The starting design was a 77-residue minibinder that laid its first two helices against a PadR N-terminal domain-containing transcription regulator from the TACK group of archaea.

Target sequence: MRPPEDPLVSFVRGSYRLIILSLLESSVMHGYQILKTLERITGQKPKISTLYSILKDMERNGFLASRMEETRRIYRLTEKGRKVLNEFRSRIGEGAFRILEVILTPRASSP

Starting binder: DFEEYVEMLEDFAEWGLEDNDEEGLREIRRNVRQAQRYLRQANPDDPEARRVILRVLEVLAEYEGASPDRAAARFEQ

Co-folded model of the target and the binder:
């Protein structure tokens, strides 16, 4: 049985797929750009093997598509991926802000 | 898919070299060493997997040759 994962690491890893969908909404990106952008946004560098698994799974499930541009693989958002992102925003968007507000609002300790 | 993973490592090495991403290139080197070990233990006579590994090693060798400041720093350590 694996030891429990740091709650911050778990939260950040769970966010990668939605962040990737959002990043690809406005532009195509190659895998290295995605890696560096995830690190900048989350403050934690994803393992390369983790990012590979996520991108491969998302492509296999039809949320992303990729092609070779010269010697580099470029990822783009599919219509299925865009639909999922929009559904997330419409169903969970305000709730997500409330969840984050609870987490990020400091609470005073009682003496 | 081992071959696709190694191709992604190759892409990352080329971008890391262009970006002068020393820490990223060190991570890539570690992953390539793990891939070499896996290949030797699991499928030593797989010519396709061997060819992919040789391509990644060529990229890493180009990195070491294309970064004279890094070679000098390594020598001084």
């Amino acid at each position: 049985m694996r030891p429990p994962e740091d709650p911050l690491v778990s939260f950040v890893r769970g966010s990668y797929r939605l962040i990737i969908l959002s990043l690809l909404e406005s532009s195509v990106m190659h895998g290295y750009q995605i890696l560096k952008t995830l690190e900048r946004i989350t403050g934690q560098k994803p393992k390369i093997s983790t990012l590979y698994s996520i991108l491969k799974d998302m492509e296999r499930n039809g949320f992303l598509a990729s092609r070779m541009e010269e010697t580099r693989r470029i990822y783009r958002l599919t219509e299925k991926g865009r639909k999922v992102l929009n559904e997330f925003r419409s169903r969970i968007g305000e709730g997500a802000f409330r969840i984050l507000e609870v987490i990020l609002t400091p609470r005073a300790s009682s003496p | 898919d081992f071959e696709e993973y190694v191709e992604m490592l190759e892409d990352f090495a080329e971008w890391g070299l262009e970006d002068n991403d020393e820490e990223g290139l060190r991570e890539i080197r570690r992953n390539v060493r793990q891939a070499q070990r896996y290949l030797r233990q699991a499928n030593p006579d797989d010519p396709e997997a061997r060819r992919v590994i040789l391509r990644v090693l060529e990229v890493l060798a180009e990195y070491e040759g294309a970064s004279p400041d890094r070679a000098a720093a390594r020598f001084e350590q």

Binder helix 1 ran across target Tyr52, Ile48 and Tyr32 and also reached Arg72. The following loop and helix 2 presented acidic side chains to target Lys36 and Lys45. Every structure and binding effect described here comes from computation, not experiment. Each round was built on the current lead, initially this design, and compared with it.

The first round combined D21V and E23S. Binder Asp21 had hydrogen-bonded to target Tyr32 and formed a salt bridge with Lys36, while binder Glu23 only grazed target Lys45. Computed binding fell sharply, and the variant had no reliable placement on the target. Valine can make neither of the aspartate's polar contacts, a plausible cause, though the two substitutions were not separated.

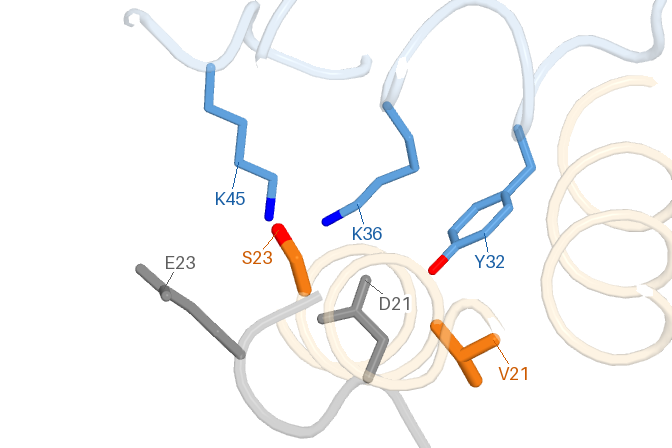
D21V and E23S on the earlier pose near target Tyr32, Lys36 and Lys45, with old side chains gray, new ones orange and target residues blue. The close-ups each come from a single predicted structure, whose polar contacts are dashed; the discussion ignores those that don't recur across predictions.

Round 2 tried E27R. Binder Glu27 had paired with target Lys45, hydrogen-bonded to the backbone of Ile48 and rested against that residue. The modelled interaction became much weaker, with no dependable pose. Arginine probably put positive charge beside the lysine while removing a hydrogen-bond acceptor.

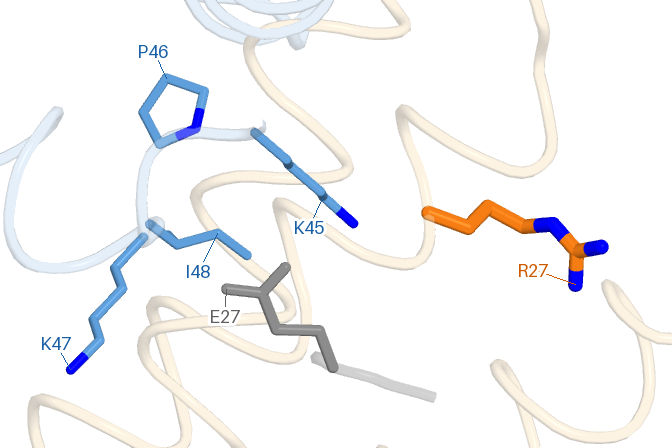
E27R, overlaid on the earlier pose, beside target Lys45 to Ile48.

Next came E14P, at a helix 1 position that had just brushed target Thr71. It was expected to hurt badly, and the binder's position became uncertain. So little contact was at stake that the likelier cause was proline disrupting the helix, since it lacks a backbone NH.

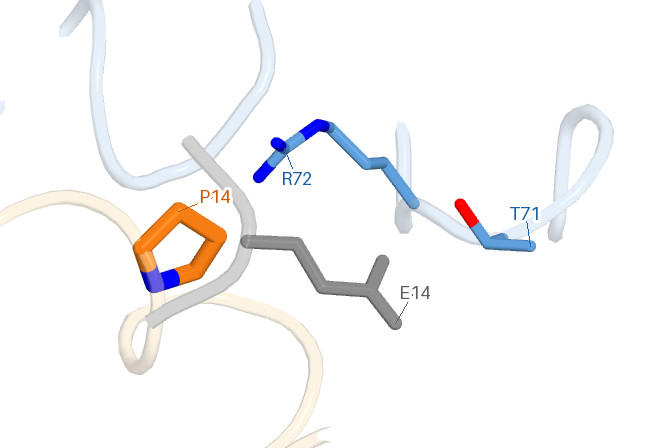
E14P near target Thr71 and Arg72.

Round 4 paired F12V with E27L. Binder Phe12 had nestled among target Gly31, Tyr32, Leu35, Ile48 and Leu51, and Glu27 had held Lys45 and Ile48. By the model, this variant was less likely to bind, and no clear arrangement emerged. Leucine cannot reproduce glutamate's polar bonds, but the valine's share in the result was unknown.

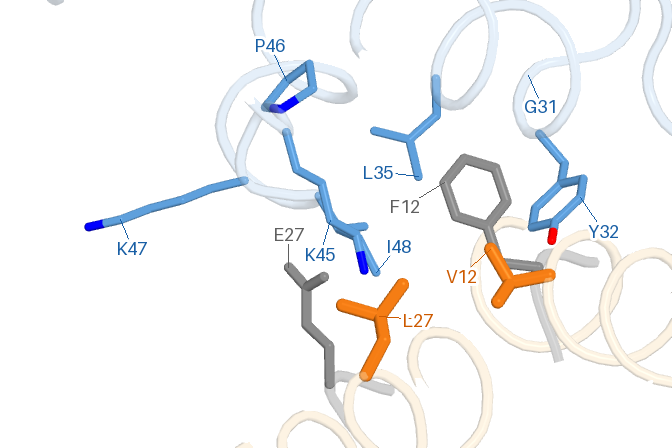
F12V and E27L on the earlier pose, with target Tyr32, Leu35, Lys45 and Ile48.

In round 5, D21P alone replaced the loop residue that bonded to target Tyr32 and Lys36. The change was computed to be strongly unfavorable and left no trustworthy pose. Losing the carboxylate may have been enough, although proline also restricts a loop's shape.

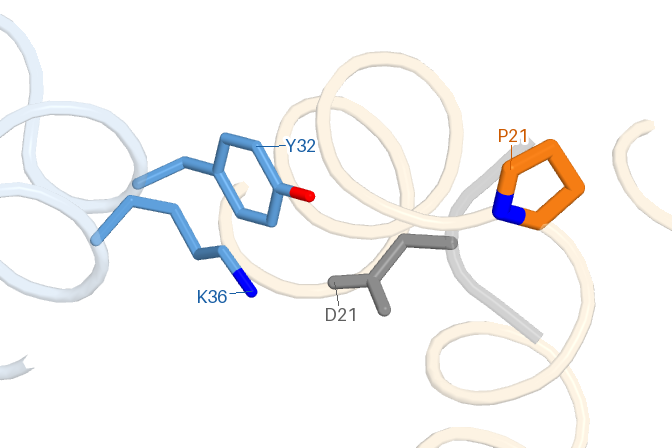
D21P, superposed on the earlier pose, near target Tyr32 and Lys36.

Round 6 introduced Y5W and F12N. Binder Tyr5 had lain against target Ser49 and Tyr52, and Phe12 on the nonpolar patch around Leu35 and Ile48. Computed binding dropped steeply, and the complex could not be modelled with confidence. Polar asparagine is a poor match for such a patch, and the larger tryptophan may also have fitted badly.

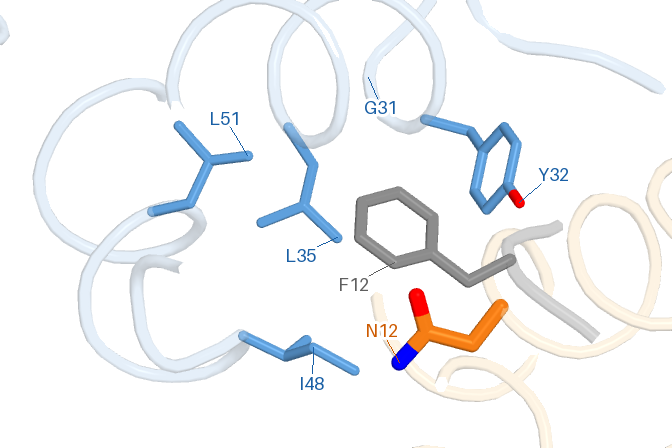
F12N on the earlier pose, facing target Gly31, Tyr32, Leu35, Ile48 and Leu51.

E4D and E27P followed in round 7, altering the binder's salt-bridge partners for target Lys56 and Lys45, respectively. The pair was expected to hurt greatly, and no settled pose was found. Proline removed a charge and probably distorted helix 2, while the shorter aspartate may have added to the cost.

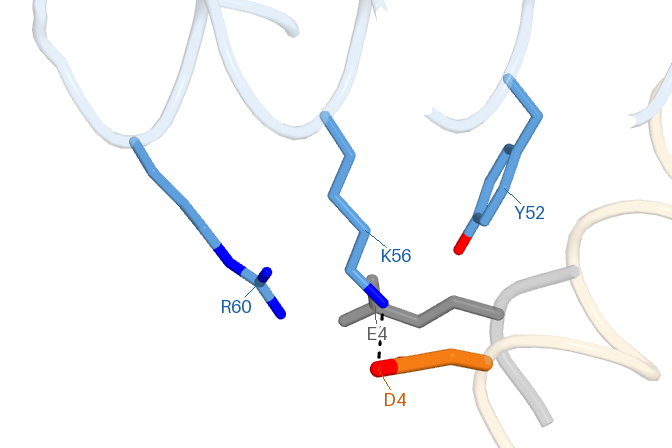
E4D near target Tyr52, Lys56 and Arg60.

Round 8 tested D11H, where binder Asp11 had leaned on target Arg72. The modelled interaction weakened, and the docking was uncertain. A small acidic residue presumably suited the arginine's neighborhood better than a bulkier, mostly neutral ring.

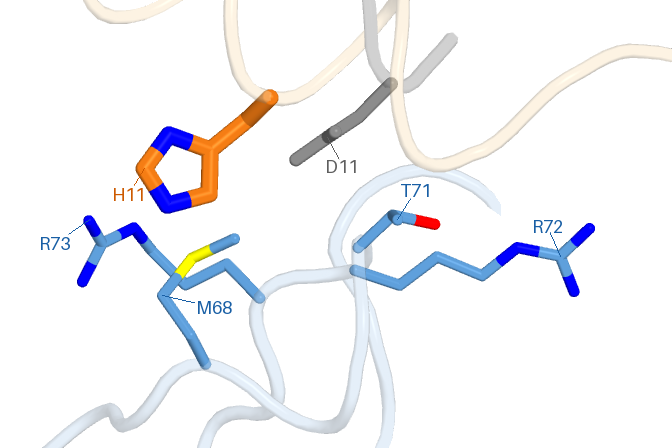
D11H, set on the earlier pose, near target Met68, Thr71, Arg72 and Arg73.

Round 9 made D1T and E18P. Binder Asp1 had shared a backbone hydrogen bond with target Tyr52, and Glu18 had scarcely reached Arg72. Computed binding went down, again without a credible pose. A backbone bond need not depend on the side chain, so proline in helix 1 was the stronger suspect.

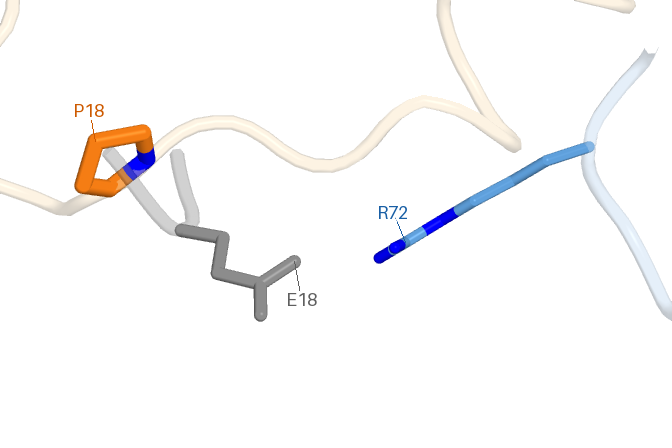
E18P on the earlier pose beside target Arg72.

In round 10, G24V changed a helix 2 residue that had only skimmed target Lys45. The modelled interaction got stronger, and this variant became the current lead. Val24 now packed against target Tyr32, while binder Glu23 settled against Lys45, though also near the like-charged Glu39. Valine probably filled space that glycine had left empty, and may have steadied the helix.

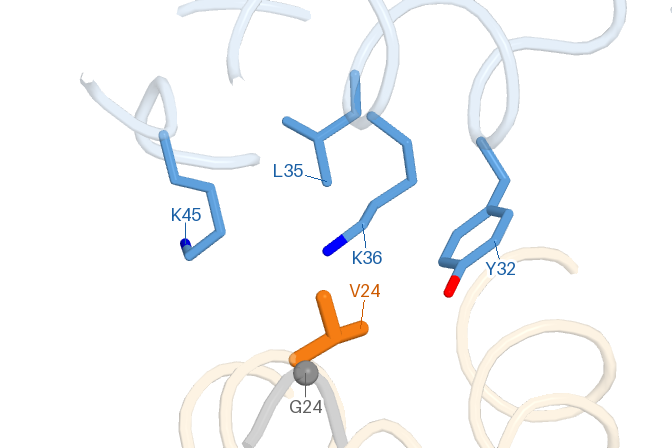
G24V among target Tyr32, Leu35, Lys36 and Lys45.

Round 11 brought E10L and W15G. Binder Glu10 had no lasting target contact, whereas Trp15 had covered target His30, Tyr32 and Arg72. The combination was computed to be favorable, and both substitutions were kept. Leu10 also stayed clear of the target, but Gly15 made a backbone hydrogen bond with Tyr32, and binder Asp11 gained hydrogen bonds to target His30 and the Gly31 backbone. Binder Phe12 lost its contact with Leu51, and Asp21 its bond to Tyr32. Removing the large ring may have let helix 1 approach more closely, although neither substitution was tested alone.

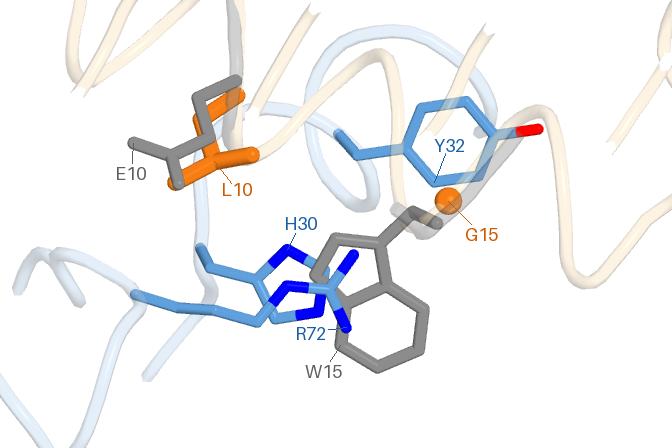
W15G and E10L, with target His30, Tyr32 and Arg72.

Round 12 combined F12V with G16A. Binder Phe12 still contacted target Gly31, Tyr32, Leu35 and Ile48, and Gly16 lightly touched Tyr32. Computed binding went up, giving a new current lead. Val12 retained Tyr32 and Ile48, and Ala16 remained marginal. Binder Met8 reached target Leu55, and Val24 shifted from Tyr32 to Lys45, while the Gly15 hydrogen bond and a salt bridge from binder Glu14 to target Arg72 disappeared. Alanine may have stabilized the helix beside Gly15. The contrast with round 4, where F12V accompanied E27L in an earlier background, suggested that the valine's effect depended on its context.

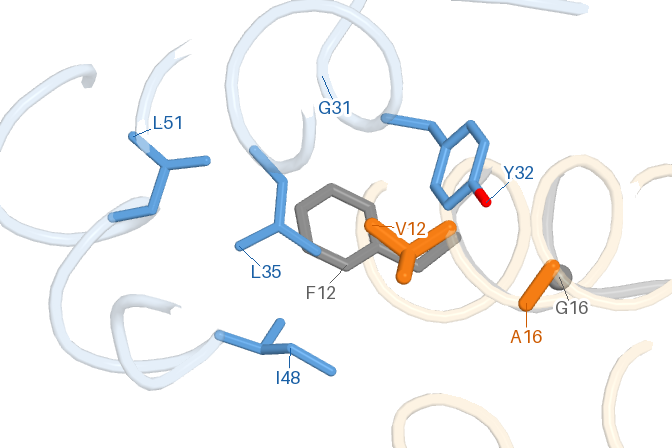
F12V and G16A near target Gly31, Tyr32, Leu35, Ile48 and Leu51.

Round 13 tried Y5W with D21L. Binder Tyr5 had been resting on target Ser49 and Tyr52, and Asp21 pairing with Lys36. The model rated the variant far less likely to bind and could not place it reliably. As with valine and proline, leucine at position 21 gave up the salt bridge, though tryptophan could have contributed too.

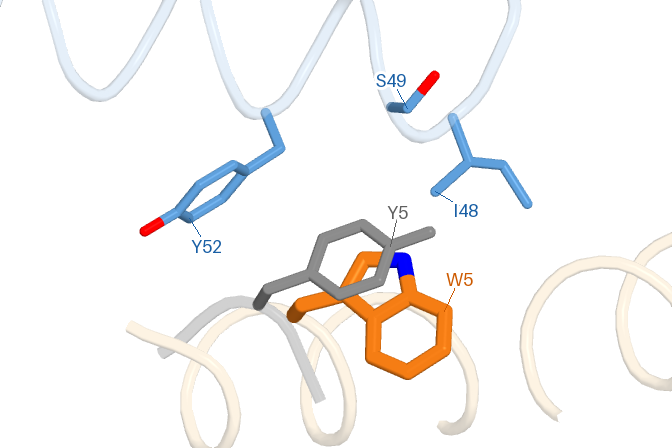
Y5W on the earlier pose, near target Ile48, Ser49 and Tyr52.

M8L and A42E made up round 14. Binder Met8 had packed against target Leu51, Tyr52 and Leu55, while Ala42 had no persistent contact. Together they were expected to help, and both entered the current lead. Leu8 lay against target Gly31, Ile48 and Tyr52, binder Asp11 added packing on Gly31, and Val12 reached Leu35. Glu42 remained off the interface. The branched, less flexible leucine may have seated helix 1 more snugly, but an indirect effect of Glu42 could not be excluded.

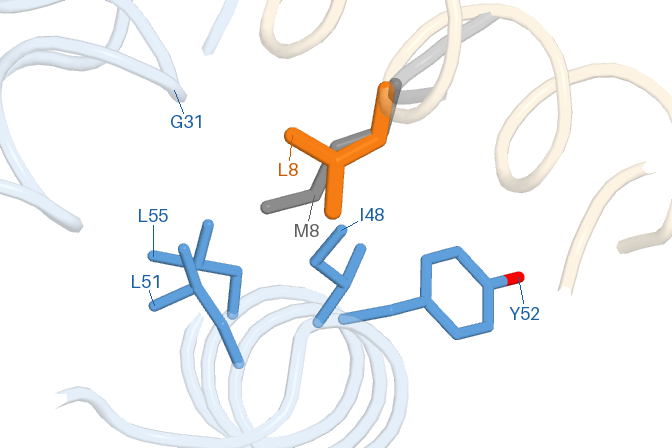
M8L among target Gly31, Ile48, Leu51, Tyr52 and Leu55.

Round 15 joined E4D to R55L. Binder Glu4 had bridged to target Lys56, and binder Arg55, in helix 3, had made glancing contact with target Thr71. The modelled interaction was much weaker. Asp4 nevertheless kept the salt bridge and touched Tyr52, Leu55 of the binder made no stable contact, and Asp11 lost its packing on target Gly31. These small shifts did not explain so large a decline.

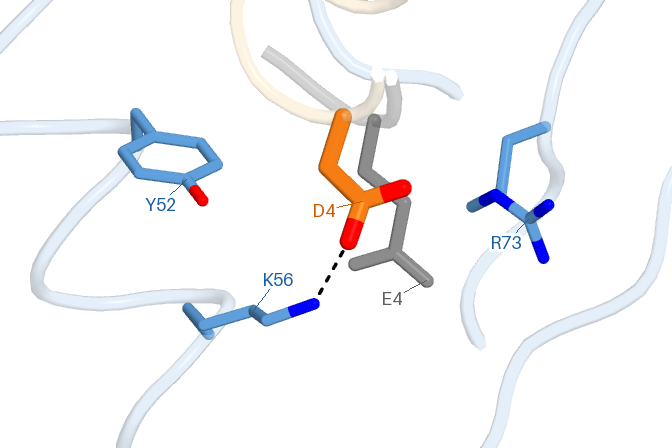
E4D with target Tyr52, Lys56 and Arg73.

In round 16, Y5L and L8K replaced the binder residues that together covered target Gly31, Ile48, Ser49 and Tyr52. Computed binding plunged. Leu5 lost steady contact, and Lys8 kept only Tyr52. Binder Asp11 left target His30 for Tyr52 and the Arg73 backbone, Val12 met Tyr52, and the Asp1 hydrogen bond vanished. Losing a ring and putting charge on a nonpolar surface probably pushed helix 1 out of position.

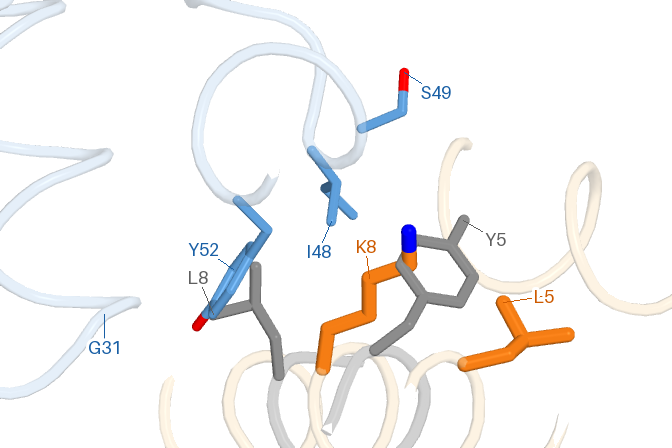
L8K and Y5L near target Gly31, Ile48, Ser49 and Tyr52.

Round 17 tested Y5M and E27W, replacing the binder ring on target Ser49 and Tyr52 and the glutamate bonded to Lys45 and Ile48. The pair was computed to be unfavorable. Met5 kept the tyrosine's partners and added Ile48, while Trp27 packed on target Leu35, Lys45 and Ile48 and hydrogen-bonded to the Pro46 backbone. Helix 1 gained some contacts too. However, the Lys45 salt bridge was gone, as were bonds from binder Glu7 to target Arg73 and from Asp11 to His30. Extra packing apparently did not repay those polar losses.

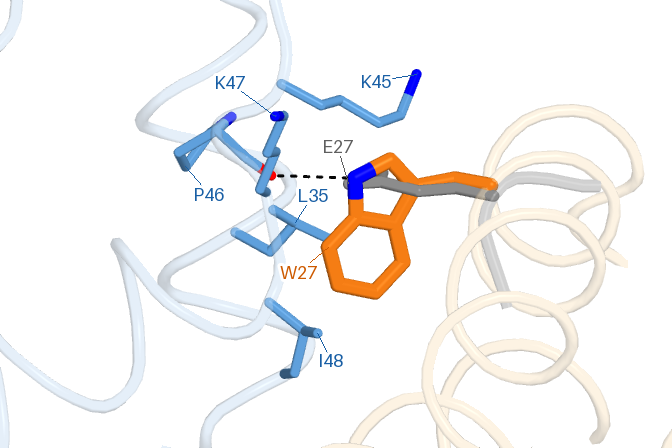
E27W near target Leu35 and Lys45 to Ile48, with the old binder overlaid on the new pose.

The best design was therefore the round 14 lead, carrying M8L, E10L, F12V, W15G, G16A, G24V and A42E. By the model, it was far more likely to bind than the start, and its interface was predicted with confidence.

Final binder: DFEEYVELLLDVAEGALEDNDEEVLREIRRNVRQAQRYLRQENPDDPEARRVILRVLEVLAEYEGASPDRAAARFEQ

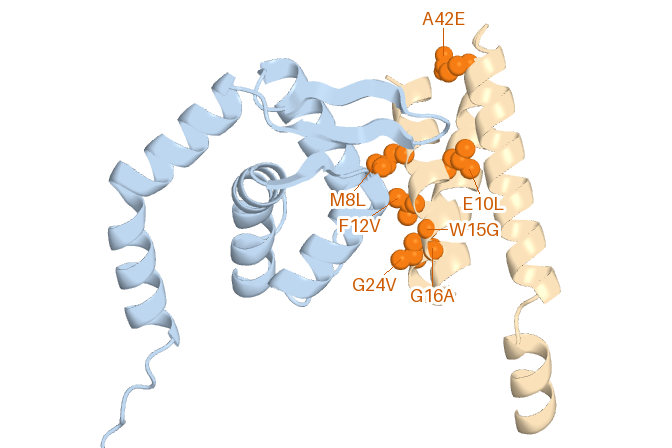
The final complex, with the target pale blue, the binder pale orange and substituted side chains as orange spheres.

For this target, the predictions favored compact nonpolar side chains at the center. Binder Leu8, Leu9, Val12 and Ile28 gathered around target Ile48, with Leu8 also on Tyr52, Val12 on Tyr32 and Leu35, and Val24 against Lys45. Tyr5 covered target Ser49 and Tyr52, and no variant replacing it improved on the lead. Small residues at binder positions 15 and 16 suited the stretch facing Tyr32.

Around that center, the predictions favored acidic binder residues: Glu4 for target Lys56, Glu7 for Arg73, Asp21 for Lys36 and Glu27 for Lys45 and the Ile48 backbone. Asp11 supplied hydrogen bonds to target His30 and the neighboring backbone, and Asp19 one to Tyr32. The changes to avoid, as modelled and often judged only in pairs, were removing the acid at 11, 21 or 27, shortening Glu4, placing polar or charged residues at 8 or 12, and putting proline into either interface helix.